# Minibinder edits at a strand and helix site on a Leptospira histidine kinase

A phenylalanine midway along an accessible β-strand marked the binding site on the target, a histidine kinase (possibly a single domain) from an unclassified Leptospira. Beside that strand lay a helix bearing both basic and hydrophobic side chains. All structures and outcomes described here were computed, and none was checked by experiment.

Target sequence: MIAEIIQYSDFKMIPDILPPESHLFLRLQPIDMMSQWKRIGMVSDFTAEFFGQHQSLGNLTKNFVSTVVNELVENAAKFAKPRNGLIDLDLKFYSSLIKIEVRNIVSERMRGNFEMHIKRVLTGDIEKMYFDHLESLVSKADTSGIGYLLMYKDYPIRFGFQFKRLESDKHEVTVEAYLNIIEH

Starting minibinder, 72 residues: PGDYLLVQIARNGKPVFEAEVINDEGFELESLTITTKKAGLSDKDYNRIVSQATKFVFDHIEHSEEIAEARR

Backbone model:
């Protein structure tokens, strides 16, 4: 049986075969929301330290990388199938570009929820999503989302998404972010 | 509760660090392998193998045993 694969936007804009200058891979267990908050923050800090070894990256770029990692890992944890999903985080530095990839396992239901969200982000009511986000901050609902990263005009970011069915209730979701390195 | 962390770092296609912690129910397995290709690794030990893989990811991202003991 051939696994169903659906891709959106700029998935694999940089092919896996292209060797990066440096490469960090993490695989970690998802945990509940309170523990996840601290663990996600430390993962983001580690990725910032990893890129801190690179010569001319400015602090704003390093902070933005940390922000993107935080959002993508938080997103993966939010939609992860509990107890048996691992989160893979893959960071690749190319001379002018950073590729960030996060991958996890979700249920059919969670795939449907996330895929619908991604379609809304990609087809474009960004203004409505912006207003919905403002409303959720006022109402204490937390709807952090990948779409908000597209609103950072100083850091052009491109996303790619893949949904791959492994079994009837087991899907692999991969999210890629591509960031141009801002020189100084 | 299971706790899992794997860290791998490569530079120019060559692996320079790997560490793994596996906590399976009833067993605590910890495997740490620091791999250096001594002949090919230079650069001040590649920044001290990226600051000892940032202190093995902040000492296992907390000490999960103390947290697991917090009676939940």
């Amino acid at each position: 049986m051939i696994a169903e694969i659906i891709q959106y936007s700029d998935f694999k804009m940089i092919p896996d075969i292209l060797p990066p200058e440096s490469h960090l891979f993490l695989r970690l267990q998802p945990i509940d929301m309170m523990s996840q908050w601290k663990r996600i923050g430390m993962v983001s800090d580690f990725t910032a330290e990893f890129f801190g070894q690179h010569q001319s990256l400015g602090n704003l770029t390093k902070n933005f990388v940390s922000t993107v990692v935080n959002e993508l890992v938080e997103n993966a944890a939010k939609f992860a199938k509990p107890r048996n999903g691992l989160i893979d985080l893959d960071l690749k530095f190319y001379s002018s570009l950073i590729k960030i990839e996060v991958r996890n396992i979700v249920s059919e239901r969670m795939r449907g929820n996330f895929e619908m969200h991604i379609k809304r982000v990609l087809t474009g009511d960004i203004e409505k999503m912006y207003f919905d986000h403002l409303e959720s901050l006022v109402s204490k609902a937390d709807t952090s989302g990948i779409g908000y990263l597209l609103m950072y005009k100083d850091y052009p970011i491109r996303f790619g998404f893949q949904f791959k069915r492994l079994e009837s209730d087991k899907h692999e979701v991969t999210v890629e972010a591509y960031l141009n390195i801002i020189e100084h | 509760p299971g706790d899992y962390l794997l860290v791998q770092i490569a530079r120019n296609g060559k692996p320079v660090f790997e560490a793994e912690v596996i906590n399976d129910e009833g067993f605590e397995l910890e495997s740490l392998t620091i791999t250096t290709k001594k002949a090919g690794l230079s650069d001040k030990d590649y920044n001290r193998i990226v600051s000892q893989a940032t202190k093995f990811v902040f000492d296992h991202i907390e000490h999960s045993e103390e947290i697991a003991e917090a009676r939940r």

The binder's first strand paired with the target's strand, making backbone hydrogen bonds from binder Tyr4, Leu6, Gln8, Ala10 and Asn12 to target Gln29, Arg27, Phe25, His23 and Glu21, respectively. Each design was compared with the template, meaning the best design up to that point, initially the starting sequence.

## 1. D3Q

D3Q lowered predicted affinity sharply. Binder Asp3, near the start of the first strand, had formed a salt bridge with target Arg39, and with glutamine the complex could no longer be modelled reliably. Glutamine can hydrogen bond but carries no charge, so the ion pair probably helped anchor this end of the strand. The edit was dropped.

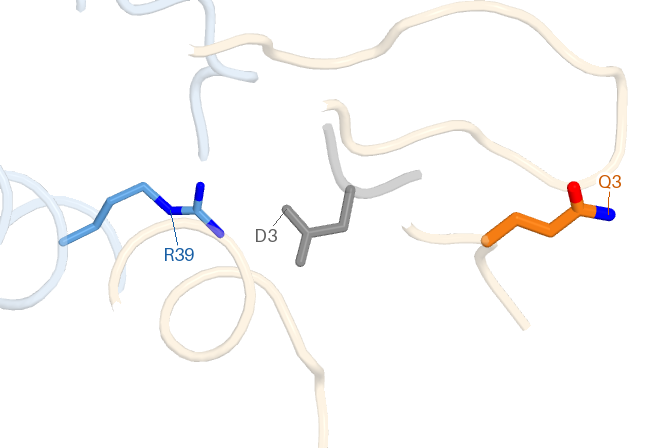
D3Q laid onto the template pose near target Arg39, with the old side chain in gray, the new one in orange and target residues in blue. Dashes in these pictures mark polar contacts in a single prediction; a bond that most other predictions lack is treated as absent in the text.

## 2. Q8W/V50I

With Q8W/V50I, predicted affinity was much lower, and no dependable binding mode emerged. Binder Gln8 had rested against target Phe25 as well as bonding to its backbone, whereas binder Val50, in the helix, had no consistent contact. A bulky indole may have fitted poorly beside Phe25, but the two edits were not separated. Neither was kept.

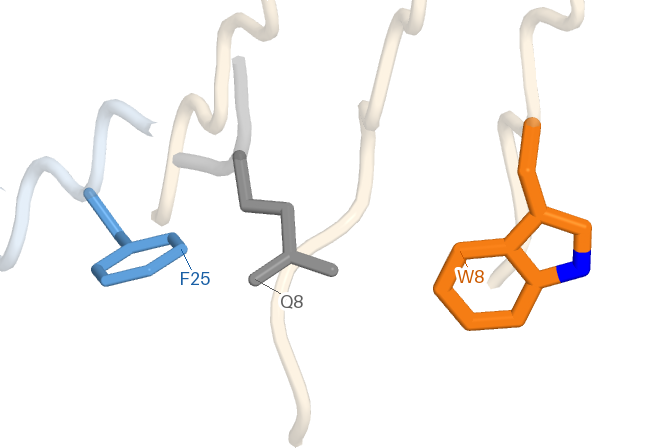
Q8W laid onto the template pose beside target Phe25.

## 3. P15S/S64A

P15S/S64A was predicted to diminish binding greatly and was discarded. Neither binder Pro15, in the second strand, nor Ser64, in the helix, had steadily touched the target, yet the variant's placement became uncertain. The contacts did not explain this, although removing a proline can loosen a fold.

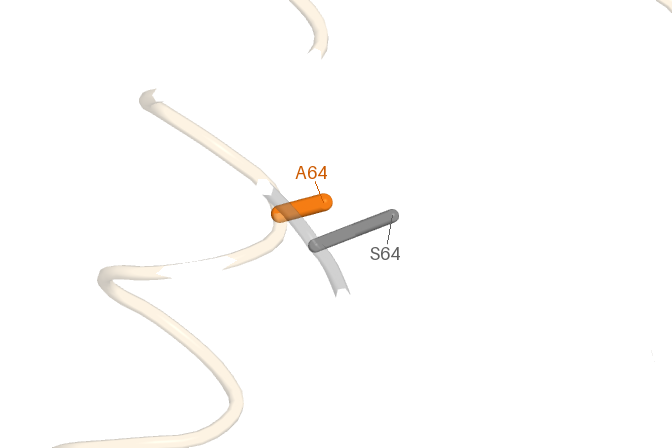
S64A laid onto the template pose, with no target residue close enough to draw.

## 4. Y4F/V7T

Y4F/V7T produced a large decrease in predicted affinity and was also set aside. Binder Tyr4 had lain against target Arg27 and Leu86, and binder Val7 against target Leu26 and Phe46; the variant had no well-defined pose. One edit removed a hydroxyl from the aromatic ring, while the other introduced one into a hydrophobic contact. Burying an unpaired hydroxyl is costly, but either edit could have been responsible.

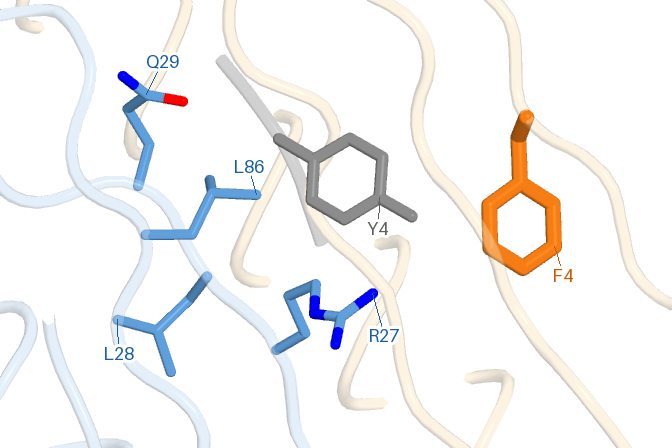
Y4F laid onto the template pose among target Arg27, Leu28, Gln29 and Leu86.

## 5. V50Y

After V50Y, predicted affinity fell steeply, and the template stayed unchanged. Binder Val50 had made no persistent contact, though it lay near target Phe50 and Gln53. With tyrosine, the binder could not be positioned with confidence. The large ring may have disturbed the seating of the helix, but no lost contact at this position accounted for the result.

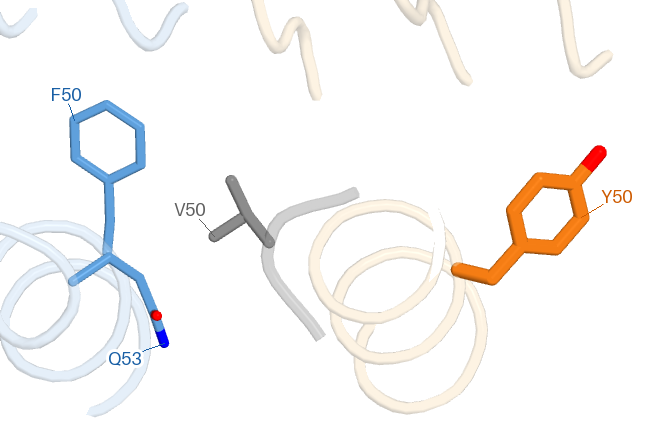
V50Y laid onto the template pose near target Phe50 and Gln53.

## 6. Q8H/F58E

Predicted affinity for Q8H/F58E was far lower, so both edits were rejected. The model gave no reliable arrangement of the chains. As in design 2, a ring had replaced the flexible binder glutamine lying on target Phe25. Binder Phe58 had no steady target contact, but exchanging it for a charge could have unsettled the helix, so the loss could not be assigned to position 8.

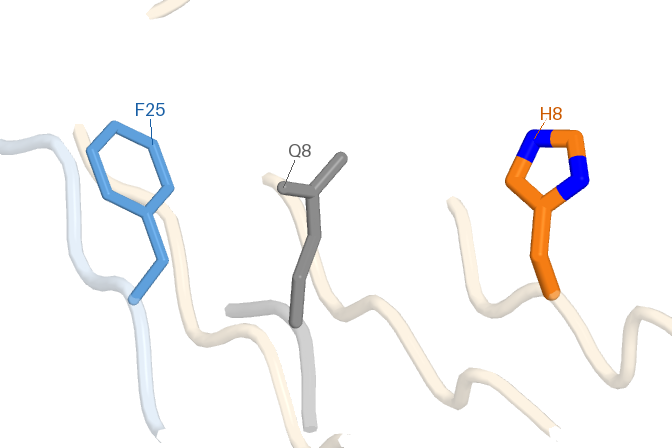
Q8H laid onto the template pose beside target Phe25.

## 7. T33S/Y46F

T33S/Y46F increased predicted affinity and became the template. Position 33, in the binder's third strand, stayed out of contact. In the binder's helix, Tyr46 had only grazed target Ser22, whereas the new phenylalanine packed against target Phe50. Binder Val50 also gained contact with target Gln53, and binder Glu65 hydrogen bonded to target Ser35 and leaned on Lys38. Losing the hydroxyl plausibly suited the ring to a nonpolar neighbour, although Y46F was not tried alone.

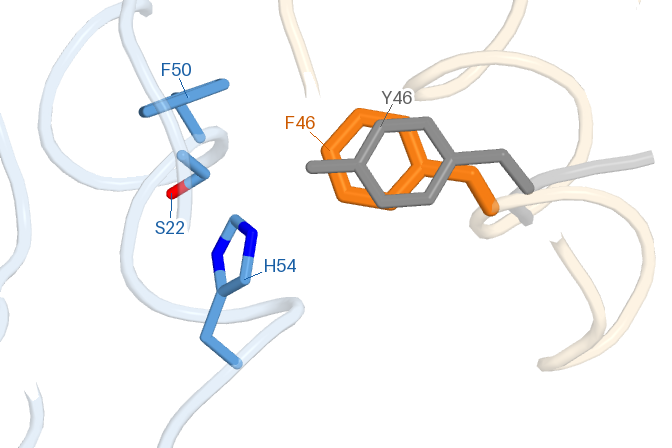
Y46F with target Ser22, Phe50 and His54.

## 8. K44E/R48Q

On the new template, K44E/R48Q decreased predicted affinity and was not retained. Neither binder helix position engaged the target consistently before or after. Farther along, binder Glu65 lost its contacts with target Ser35 and Lys38, and binder Arg72 left target Met34. Removing two positive charges may have altered how the helix sat.

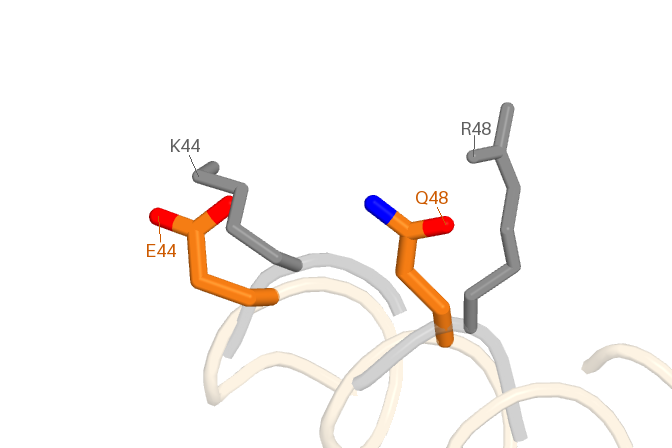
K44E/R48Q, with no target residue close enough to draw.

## 9. R48Q

R48Q alone also gave lower predicted affinity, so arginine was kept. Position 48 again had no stable contact, but binder Ile61 came away from target Arg39 and Met42, and the hydrogen bond from binder Glu65 to target Ser35 disappeared. This edit was thus sufficient for a predicted loss on this template, apparently by an indirect route that the local contacts did not reveal.

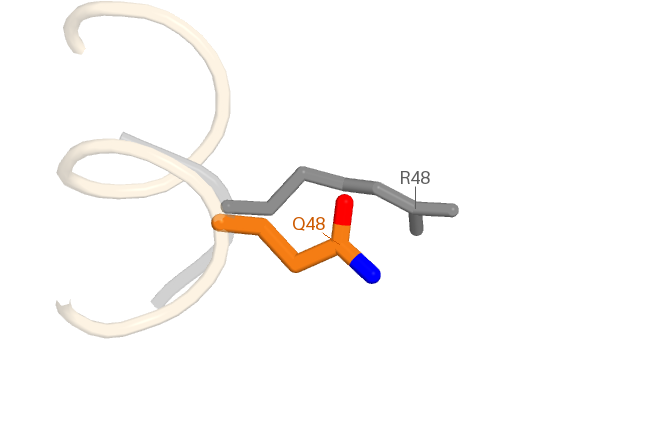
R48Q, with no target residue within drawing range.

## 10. L5G/V50A

L5G/V50A was predicted to diminish binding severely and was abandoned. In the template, binder Leu5 had contacted target Leu26, and binder Val50 had contacted target Phe50 and Gln53. Both edits removed hydrophobic bulk, and no trustworthy pose remained. Glycine also favors β-strands poorly, so weaker packing, a looser strand or both could have contributed.

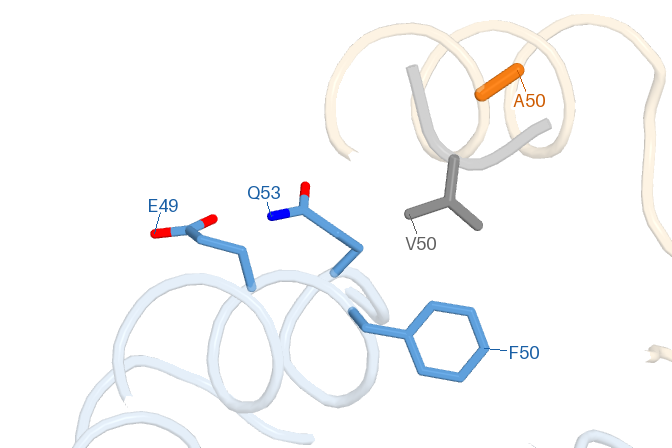
V50A near target Glu49, Phe50 and Gln53.

## 11. D3M/I9V

For D3M/I9V, predicted affinity dropped markedly, and neither edit was carried forward. Binder Asp3 had touched target Pro30 and Ile31 while pairing with Arg39, and binder Ile9 had packed against target Leu24. The variant's binding mode was unresolved. Methionine, like glutamine in design 1, could not form the salt bridge, although the shorter valine may have added to the loss.

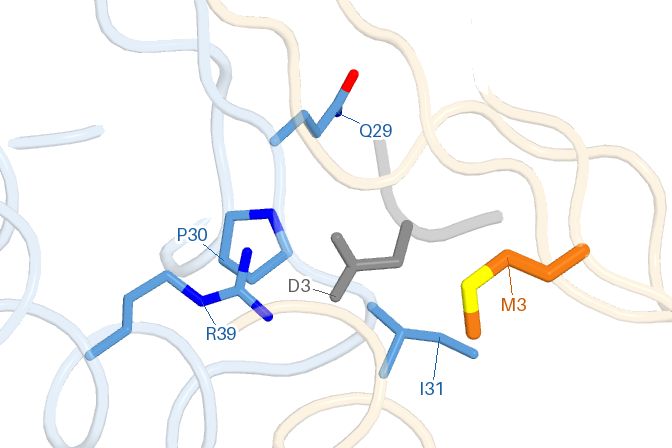
D3M laid onto the template pose near target Gln29, Pro30, Ile31 and Arg39.

## 12. N23H

N23H was predicted to boost binding strongly and became the template. Binder position 23, in the second strand, had no steady target contact as either residue, but the pose shifted. Binder Arg11 now hydrogen bonded to and rested on target Ser22, and binder Phe56 reached target Met42. Three contacts were lost: binder Val7 with target Phe46, binder Phe46 with target Phe50, and the hydrogen bond from binder Asn47 to target Gln53. The histidine presumably acted through the binder's own conformation; how it did so was unclear.

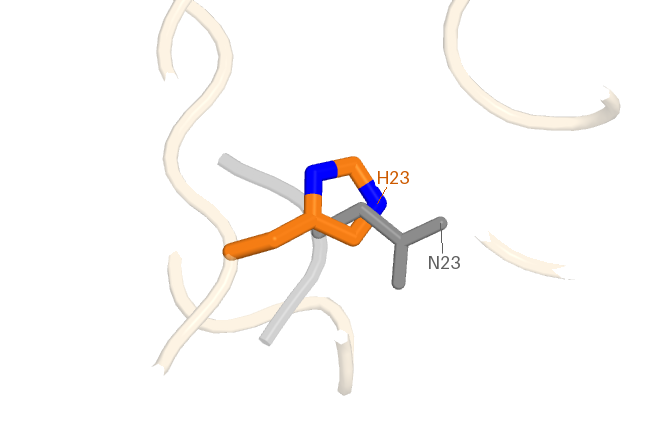
N23H, with no target residue close enough to draw.

## 13. F56L

F56L left predicted affinity essentially unchanged and was not adopted. From the binder's helix, Phe56 had spanned target Leu26, Met42, Val43 and Phe46, while leucine reached only target Phe46. A smaller hydrophobic side chain therefore seemed adequate for this patch, despite covering less of it.

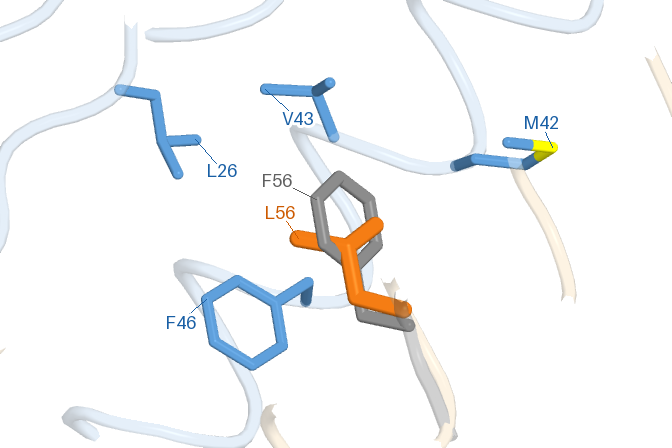
F56L facing target Leu26, Met42, Val43 and Phe46.

## 14. A10S/R48E

With A10S/R48E, predicted affinity was about the same, and the template stood. Binder Ser10 preserved the backbone hydrogen bond to target His23. Binder Arg48 had by now come to rest on target Gln53, whereas glutamate only brushed Gln53 and His54. Tolerance of this charge reversal argued against a general need for positive charge here; the effect of R48Q may have been specific to glutamine or to the earlier pose.

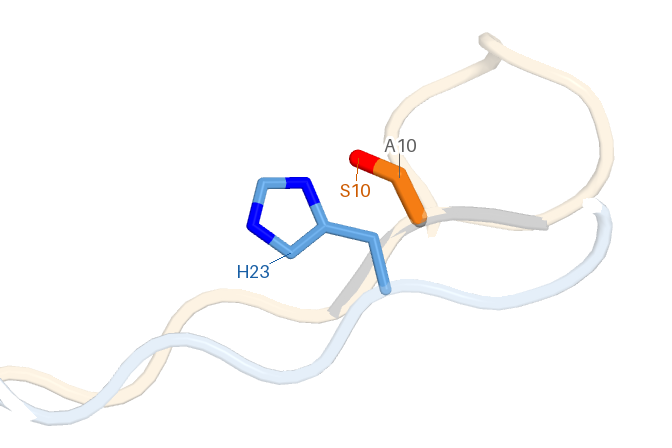
A10S beside target His23.

## 15. A10Y

A10Y made no appreciable difference to predicted affinity, so alanine remained. Tyrosine kept the binder's backbone hydrogen bond to target His23 and added packing against that residue. Since the added contact brought no evident gain, this position appeared to contribute mainly through its main chain.

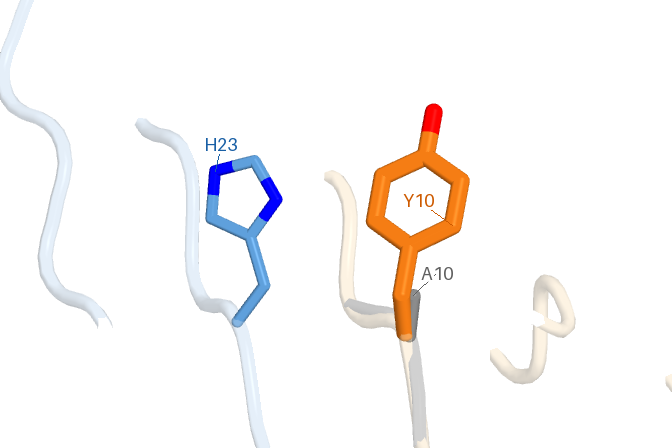
A10Y beside target His23.

## 16. I49V

Predicted affinity held steady with I49V, which was not taken up. Binder Ile49, in the helix, had made only glancing contact with target Phe50, and the shorter valine had no persistent contact. Such a marginal interaction probably contributed little.

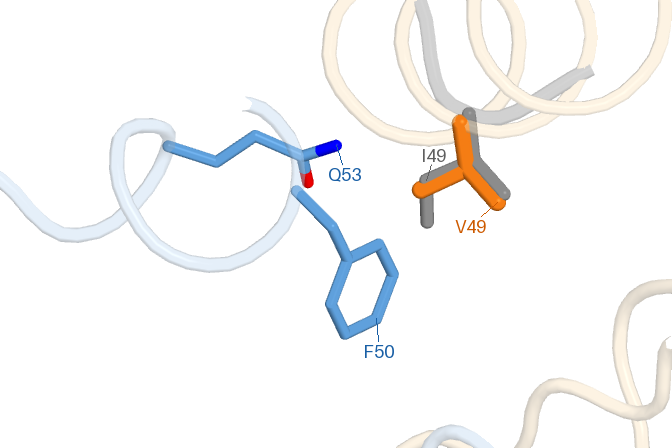
I49V near target Phe50 and Gln53.

## 17. A10S/R11F

A10S/R11F gave a predicted affinity comparable to the template's and did not replace it. Binder Ser10 again kept the backbone bond to target His23. At binder position 11, phenylalanine gave up arginine's hydrogen bond to target Ser22 but packed against Ser22, Phe50 and His54. The broader packing may have offset the lost polar interaction.

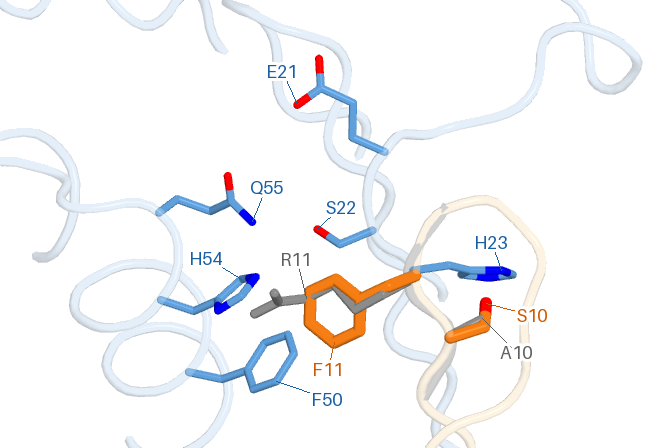
A10S/R11F with target Glu21, Ser22, His23, Phe50, His54 and Gln55.

## The best design and what the target favored

Design 12, carrying N23H/T33S/Y46F, was the best overall, with a confidently modelled interface and much higher predicted affinity than the start.

Final sequence: PGDYLLVQIARNGKPVFEAEVIHDEGFELESLSITTKKAGLSDKDFNRIVSQATKFVFDHIEHSEEIAEARR

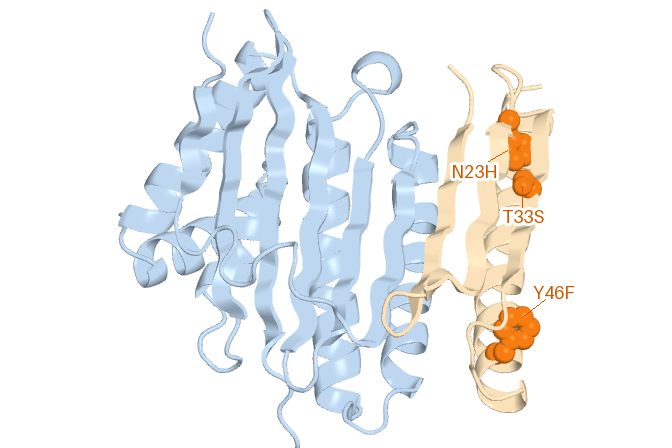
The whole final complex, with the target in pale blue, the binder in pale orange and side chains differing from the start as orange spheres.

The predictions favored a binder strand paired along target Glu21 to Gln29, with an acidic residue at binder position 3 facing target Arg39. They retained binder Tyr4 against target Arg27 and Leu86, Leu6 and Gln8 over target Phe25, and nonpolar Val7 and Ile9 against target Leu26, Leu24 and Phe50. Binder position 10 accepted small or aromatic side chains, and position 11 accepted arginine or phenylalanine.

In the binder's helix, position 56 suited phenylalanine or leucine facing target Phe46. Polar residues completed the modelled interface: binder Gln52 and His63 hydrogen bonded to target Gln53 and Arg39, and binder Glu66 and Arg71 formed salt bridges with target Lys38 and Asp32. These were not varied.

The predictions disfavored neutral replacements for binder Asp3, tyrosine at position 50 and, on the template where it was tried, glutamine at position 48. Rings at position 8 and smaller or more polar residues at the strand's hydrophobic positions also fared poorly, though only in paired edits. Finally, they favored histidine at binder position 23, showing that a residue without steady target contact could still strongly affect predicted affinity.